Student: The target is a bacterial four-helix bundle protein: MNDLKDRTKKFALDVIRLCAQFPKSPEFQIITRQLMRSATSVAANYRAACRGKSKADFISKLSTVEEEADESLLWLEMLIELSQKAIPELRRLENEAQQLVAIMVSSKKTARGGDKGRP

The starting binder is a nanobody: QVQLQESGGGLVQPGGSLRLSCAASGFTVRDYLMSWVRQAPGEGREWVSSISAGRGYTWYADSVKGRFTIARDNVKNTLYLLMDSLKSDDTAVYYCAKLTVDPEAGIGFYWGQGTQVTVSS

In silico complex, binder last:
């Protein structure tokens, strides 16, 4: 079972559900639209990476996942600063985005290290 | 053959400190992303901290920043979580996790059995 396919999909869905809870004022609408786009892109690109045609394609797709996860992190940070009250789900998703970035950084490094497989 | 064995949990007063250990065998800790994840009663798993392969770049959940420190001892092949200023909200089973990467099977984690941390007033 590939836990990260399910995990990135859950991240995207949780972001969508979170975004519905914010005010409809322009500043929140702009940020939530961007966050939903980047968060769903995390899931879509990770799924694409798992269908990779080569190691190089896998690593390239993970770079896209990393970028979209990092962008999602930025939008979540902005929502935290704009919100005047603590929102536990917002903090949880910020932490999840941070972890996804860390996972992608290290996964690319691990995948590149597999090229040292000559015994 | 990969094995992760957590230890160091226990009962502690608020404001106290603990050091969790994760002894690893079957692989070299320095070569993989290692994480701590916790699960409080009735809740889902919550990521706590990670340390990268190689240089050991670190990440922390906002809920633990400034209070917890992830570290590793490459000689003992052991991952640590140093926990200071513990609060009741930190009560959970703490798991050590090793990143796995397979271009065909994808990215995943191997999990340890966990160690209970209880912070009671």
């Amino acid at each position: 079972m590939n836990d990260l396919k399910d995990r990135t999909k859950k991240f995207a869905l949780d972001v969508i559900r979170l975004c519905a809870q914010f005010p409809k004022s322009p500043e929140f609408q702009i940020i939530t639209r961007q966050l939903m786009r980047s968060a769903t892109s995390v899931a879509a690109n990770y799924r694409a990476a798992c269908r990779g045609k080569s190691k190089a394609d896998f690593i390239s797709k993970l770079s896209t996942v990393e970028e979209e996860a990092d962008e999602s992190l930025l939008w979540l940070e902005m929502l935290i600063e704009l919100s005047q009250k603590a929102i536990p789900e917002l903090r949880r998703l910020e932490n999840e985005a941070q972890q996804l970035v860390a996972i992608m950084v290290s996964s690319k490094k691990t995948a590149r290290g597999g090229d040292k497989g000559r015994p | 053959q990969v094995q992760l064995q957590e230890s160091g949990g226990g009962l502690v007063q608020p404001g106290g400190s603990l050091r969790l250990s994760c002894a690893a065998s079957g692989f070299t800790v320095r070569d993989y992303l290692m994480s701590w994840v916790r699960q409080a009663p009735g809740e889902g798993r919550e990521w706590v901290s990670s340390i990268s392969a190689g240089r050991g770049y670190t990440w922390y959940a906002d809920s633990v920043k400034g209070r917890f420190t992830i570290a590793r001892d490459n000689v003992k092949n052991t991952l640590y979580l140093l926990m200071d200023s513990l609060k009741s909200d930190d009560t959970a089973v703490y798991y050590c996790a090793k990143l796995t990467v397979d271009p065909e099977a994808g990215i995943g984690f191997y999990w340890g059995q966990g160690t209970q941390v209880t912070v009671s007033s």

How does it sit on the target?

Tutor: Every structure and outcome here comes from computation, not measurement. Numbering runs sequentially along each chain, without an antibody scheme.

CDR3 supplies most of the interface. Its Ile107 nestles among target Leu4, Tyr46, Leu62, Ile103, Met104 and Ser107, while binder Leu99, Val101, Pro103 and Phe109 cover the neighboring helical surface. Leu33 in CDR1, Trp47 in the framework and Trp59 in CDR2 lie along the target helix that carries Gln99, Ala102 and Ser106. Each mutant is compared with the best design so far, which we call the reference.

Student: Binder Trp59 rests on target Ala102. What does W59F do?

Tutor: The prediction is essentially unchanged, and the reference keeps tryptophan. Phe59 touches target Gln98 and Ala102, and binder Tyr32 picks up target Thr110. A smaller aromatic ring seems adequate in this setting.

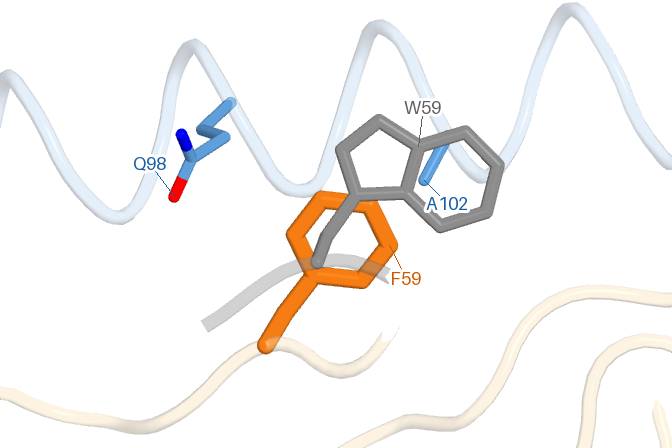
W59F beside target Gln98 and Ala102, with the old side chain gray, the new one orange and target residues blue. These views use one predicted model apiece and draw its polar contacts as dashes; some don't hold up in repeat predictions, and the text doesn't count them.

Student: Binder Leu99 lies against target Ser106 and Ser107. How about L99Y?

Tutor: It is predicted to bind worse. The mutant cannot be placed reliably, so its contacts are unknown, but a ring may be too bulky so close to the helix.

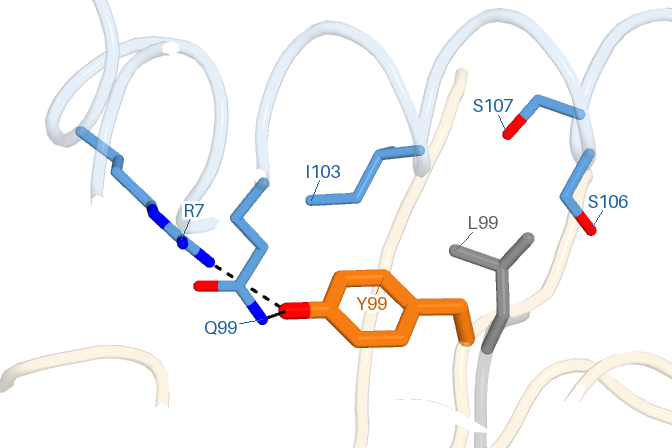
L99Y with target Arg7, Gln99, Ile103, Ser106 and Ser107.

Student: And V101I, where the binder's valine meets target Phe58, Ser107 and Thr110?

Tutor: The modelled interface deteriorates sharply, leaving no trustworthy pose. Isoleucine adds only one carbon, which suggests that valine has little spare room.

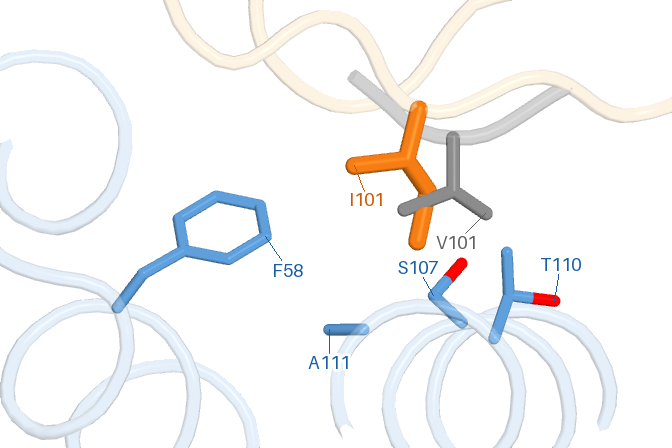
V101I with target Phe58, Ser107, Thr110 and Ala111.

Student: How does V101L fare against those same target residues?

Tutor: It comes out behind in the prediction, and its placement is uncertain. Leucine is larger than valine and branches farther from the backbone, so both size and shape may matter.

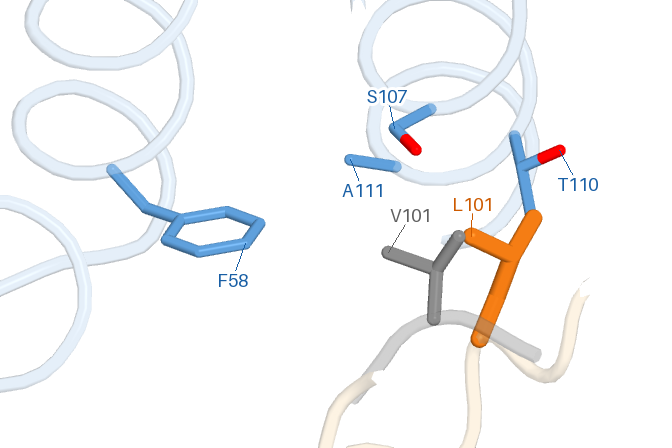
The V101L mutant laid onto the reference pose, with target Phe58, Ser107, Thr110 and Ala111.

Student: Back at binder Leu99, beside the two target serines, what about L99T?

Tutor: That is computed to be strongly unfavorable. A hydroxyl might seem a natural partner for serines, but threonine also gives up reach and nonpolar surface. Lost packing is a plausible cause, though there is no dependable structure to inspect.

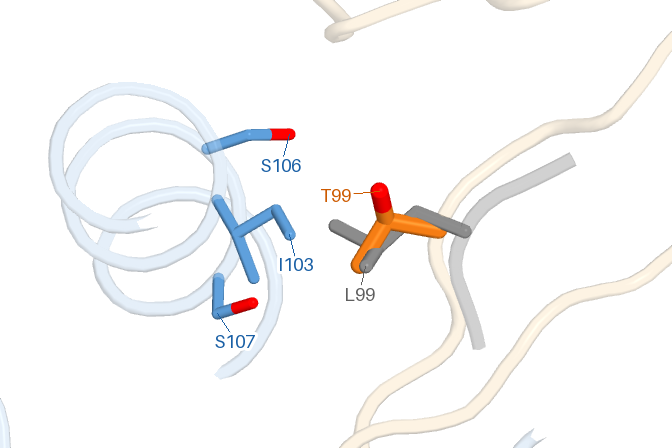
L99T with target Ile103, Ser106 and Ser107.

Student: Binder Pro103 touches target Phe58. What happens with P103Y?

Tutor: This mutant is predicted to bind better and becomes the reference. Tyr103 keeps target Phe58 and extends to Ser54 and Lys55. The ring probably helps by covering surface beyond proline's reach.

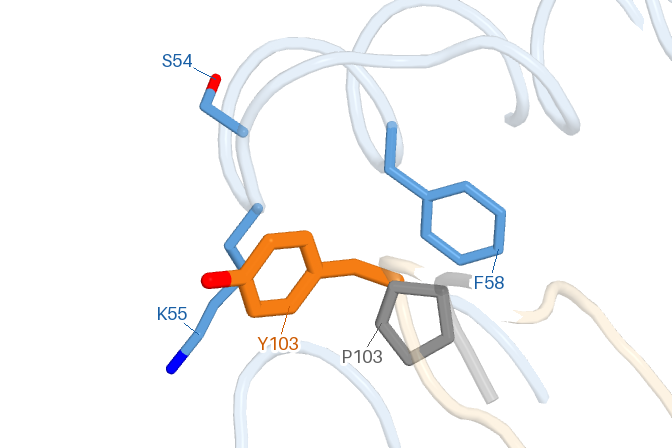
P103Y with target Ser54, Lys55 and Phe58.

Student: Binder Ile107 sits in that mostly hydrophobic cluster and has a backbone hydrogen bond with target Tyr46. What does I107M do?

Tutor: It falls far behind in the prediction, with no convincing binding arrangement. Methionine is also hydrophobic, but it is unbranched and flexible, so the pocket may depend on isoleucine's compact shape.

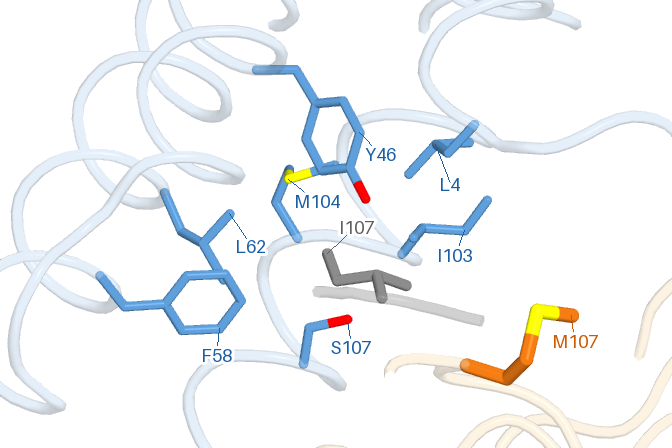
The I107M mutant laid onto the reference pose, with target Leu4, Tyr46, Phe58, Leu62, Ile103, Met104 and Ser107.

Student: In this reference, binder Val101 contacts target Ala111 as well as Phe58, Ser107 and Thr110. What about V101Y?

Tutor: It is predicted to bind much worse. Where the ring would settle is unresolved, but crowding would fit the other enlargements at this position.

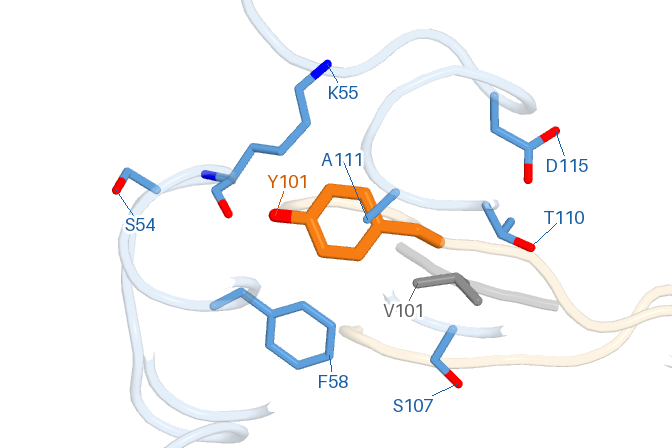
V101Y with target Ser54, Lys55, Phe58, Ser107, Thr110, Ala111 and Asp115.

Student: Binder Phe109 now only grazes target Ile103. What comes of F109S?

Tutor: The two designs are about level in the prediction, so phenylalanine stays. Ser109 makes no lasting contact with the target. Elsewhere, binder Leu33 gains target Ala102, and binder Leu99 loses target Ser107. The ring apparently contributes little to the interface.

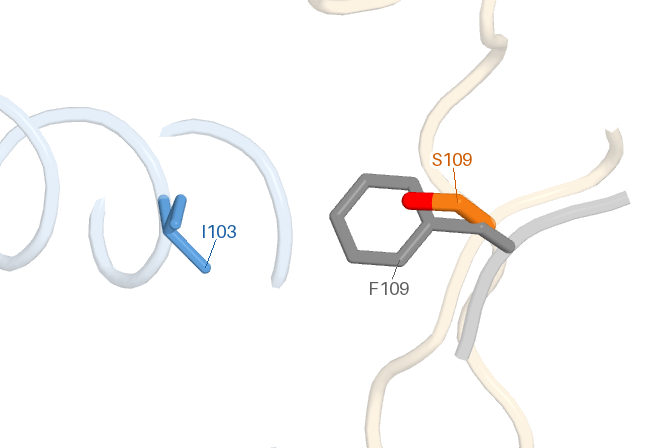
F109S with target Ile103.

Student: Over in CDR1, Leu33 leans on target Ile103. How does L33Y turn out?

Tutor: The modelled interface improves greatly, and the mutation joins P103Y in the reference. Tyr33 retains target Ile103, lies against Gln99 and hydrogen-bonds to that glutamine. Binder Tyr32 also gains target Asp115, while binder Trp59 trades target Ala102 for Asn95 and Gln98. Tyrosine likely suits this mixed surface by offering both a nonpolar ring and a polar tip.

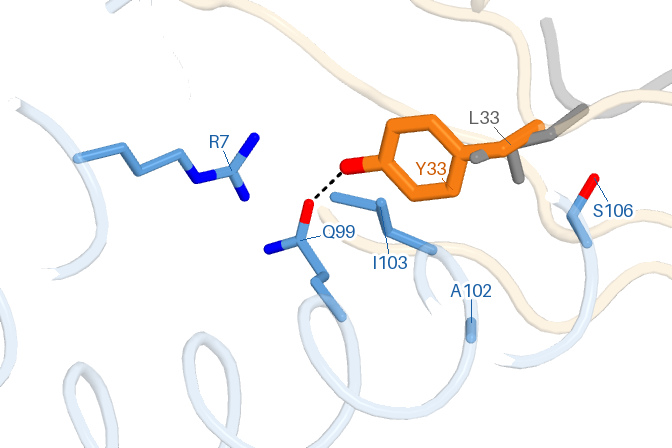
L33Y with target Arg7, Gln99, Ala102, Ile103 and Ser106.

Student: With both tyrosines in place, binder Val101 touches target Phe58, Ser107 and Thr110. What does V101I do in this background?

Tutor: It is again computed to be unfavorable, though less severely. This time the contacts can be read: Ile101 keeps valine's partners and adds target Ala111. Binder Tyr32 switches from target Asp115 to Thr110, and binder Tyr33 gains a backbone hydrogen bond with target Ser106. Those contacts don't explain the decline. A tight fit remains plausible, and extra contacts need not mean a better design.

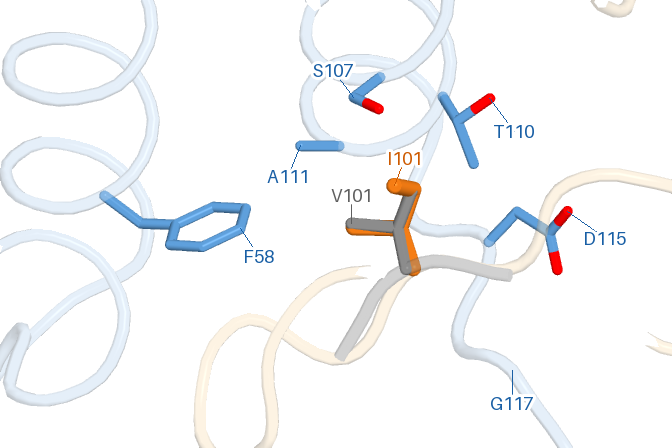
V101I with target Phe58, Ser107, Thr110, Ala111, Asp115 and Gly117.

Student: Binder Gly106 brushes target Tyr46, Cys50 and Phe58. What about G106S?

Tutor: The modelled interface deteriorates. The new serine stays in light contact with target Tyr46 and Cys50 but loses Phe58. Binder Trp59 regains target Ala102, and binder Tyr32 loses target Asp115. Glycine may allow a close approach or a backbone bend that helps seat the neighboring binder Ile107.

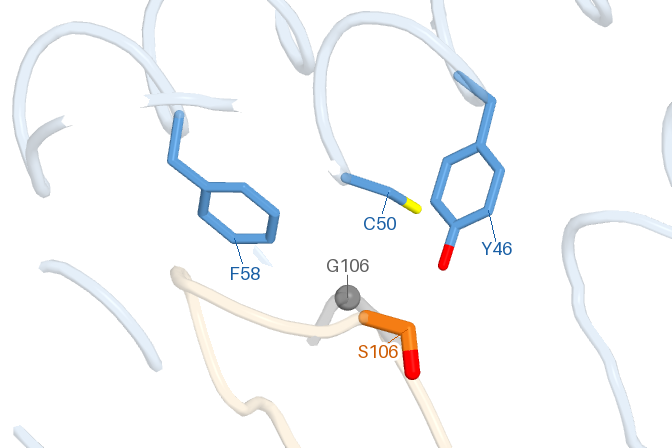
G106S with target Tyr46, Cys50 and Phe58.

Student: Binder Tyr103 covers target Ser54, Lys55 and Phe58. How does Y103D compare?

Tutor: It is predicted to bind worse. Aspartate could in principle pair with target Lys55, but it loses that whole patch and merely skims target Lys116. Binder Tyr33 also loses its packing against target Gln99. A broad ring seems more useful here than a negative charge.

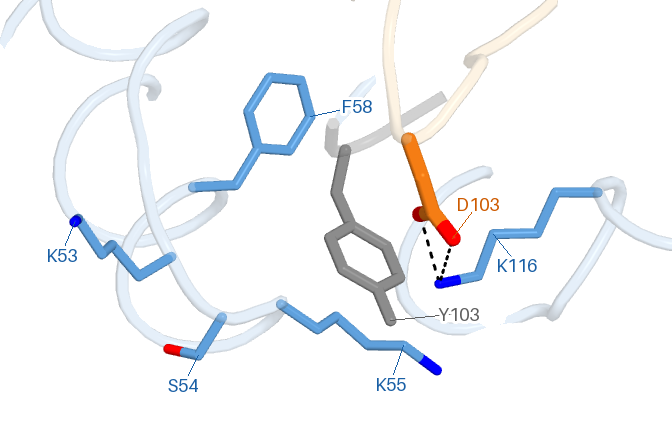
Y103D with target Lys53, Ser54, Lys55, Phe58 and Lys116.

Student: Binder Leu99 currently contacts target Ser107. What is the effect of L99I?

Tutor: It comes out ahead in the prediction and is carried into the reference. Ile99 meets target Ile103, Ser106 and Ser107, and binder Tyr33 gains a backbone hydrogen bond with target Ser106. Moving the branch toward the backbone probably fits the same nonpolar bulk more snugly against the helix. Branching alone seems insufficient, since threonine branches there too, although that mutant has an earlier background.

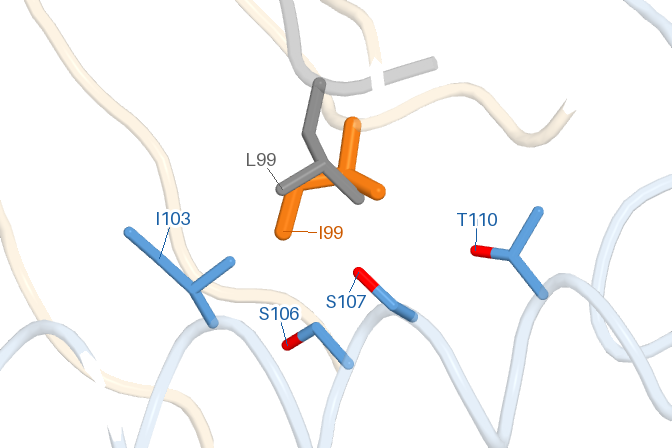
L99I with target Ile103, Ser106, Ser107 and Thr110.

Student: Binder Tyr33 now lies on target Gln99, Ala102 and Ile103, with those hydrogen bonds to Gln99 and Ser106. What about Y33R?

Tutor: The mutation is computed to be highly unfavorable, and no reliable pose emerges. Arginine can donate hydrogen bonds, but it would put a flexible, charged chain on a partly nonpolar patch that seems to prefer a neutral residue.

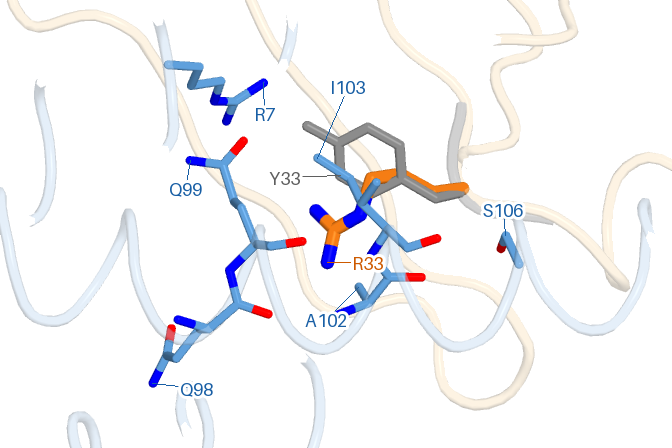
The Y33R mutant laid onto the reference pose, with target Arg7, Gln98, Gln99, Ala102, Ile103 and Ser106.

Student: Binder Trp59 spans target Asn95, Gln98 and Gln99, and hydrogen-bonds to Gln98. What does W59L do?

Tutor: That mutant comes out behind in the prediction. Leu59 touches only target Gln98, and the nanobody shifts. Binder Tyr33 loses both hydrogen bonds and its packing against target Gln99, though it now rests on target Ser106. Binder Tyr103 and Phe109 pick up target Ser54 and Ile103, respectively. With phenylalanine tolerated in the starting design, an aromatic face here may help hold the binder's orientation.

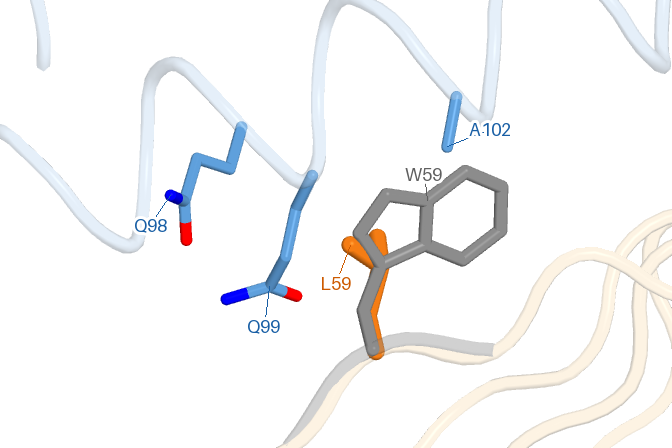
W59L with the reference binder laid onto the new pose, beside target Gln98, Gln99 and Ala102.

Student: Which design is best overall?

Tutor: The one carrying L33Y, L99I and P103Y. It is predicted to bind far better than the start, and its interface is modelled with confidence. Its sequence is: QVQLQESGGGLVQPGGSLRLSCAASGFTVRDYYMSWVRQAPGEGREWVSSISAGRGYTWYADSVKGRFTIARDNVKNTLYLLMDSLKSDDTAVYYCAKITVDYEAGIGFYWGQGTQVTVSS

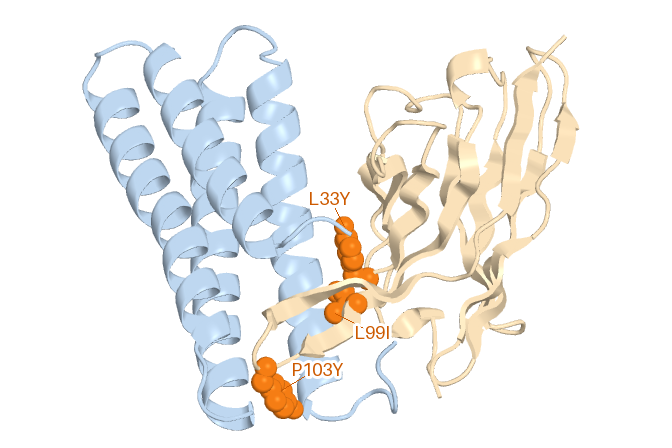
The final complex, with the target pale blue, the binder pale orange and the side chains changed by L33Y, L99I and P103Y as orange spheres.

Student: So what does this target want from a binder?

Tutor: The predictions favor a closely fitted nonpolar core in CDR3. Binder Ile107 fills the hydrophobic pocket, Ile99 lies along the helix, and Val101 fits among target Phe58, Ser107 and Thr110. Glycine is preferred to serine at binder position 106.

Around that core, they favor aromatic residues. Binder Tyr33 packs and hydrogen-bonds at target Gln99, and binder Trp59 does both at target Gln98. Binder Tyr103 covers target Lys55 and Phe58, and in the final model it hydrogen-bonds to the backbone of target Ala111. Binder Lys98 also forms a salt bridge with target Asp115, though no mutant tests its worth, while binder Phe109 appears dispensable.

On the binder, the predictions argue against enlarging Val101, putting tyrosine or threonine at 99, or replacing Ile107 with methionine. They also disfavor trading the rings at 33, 59 and 103 for arginine, leucine and aspartate, respectively.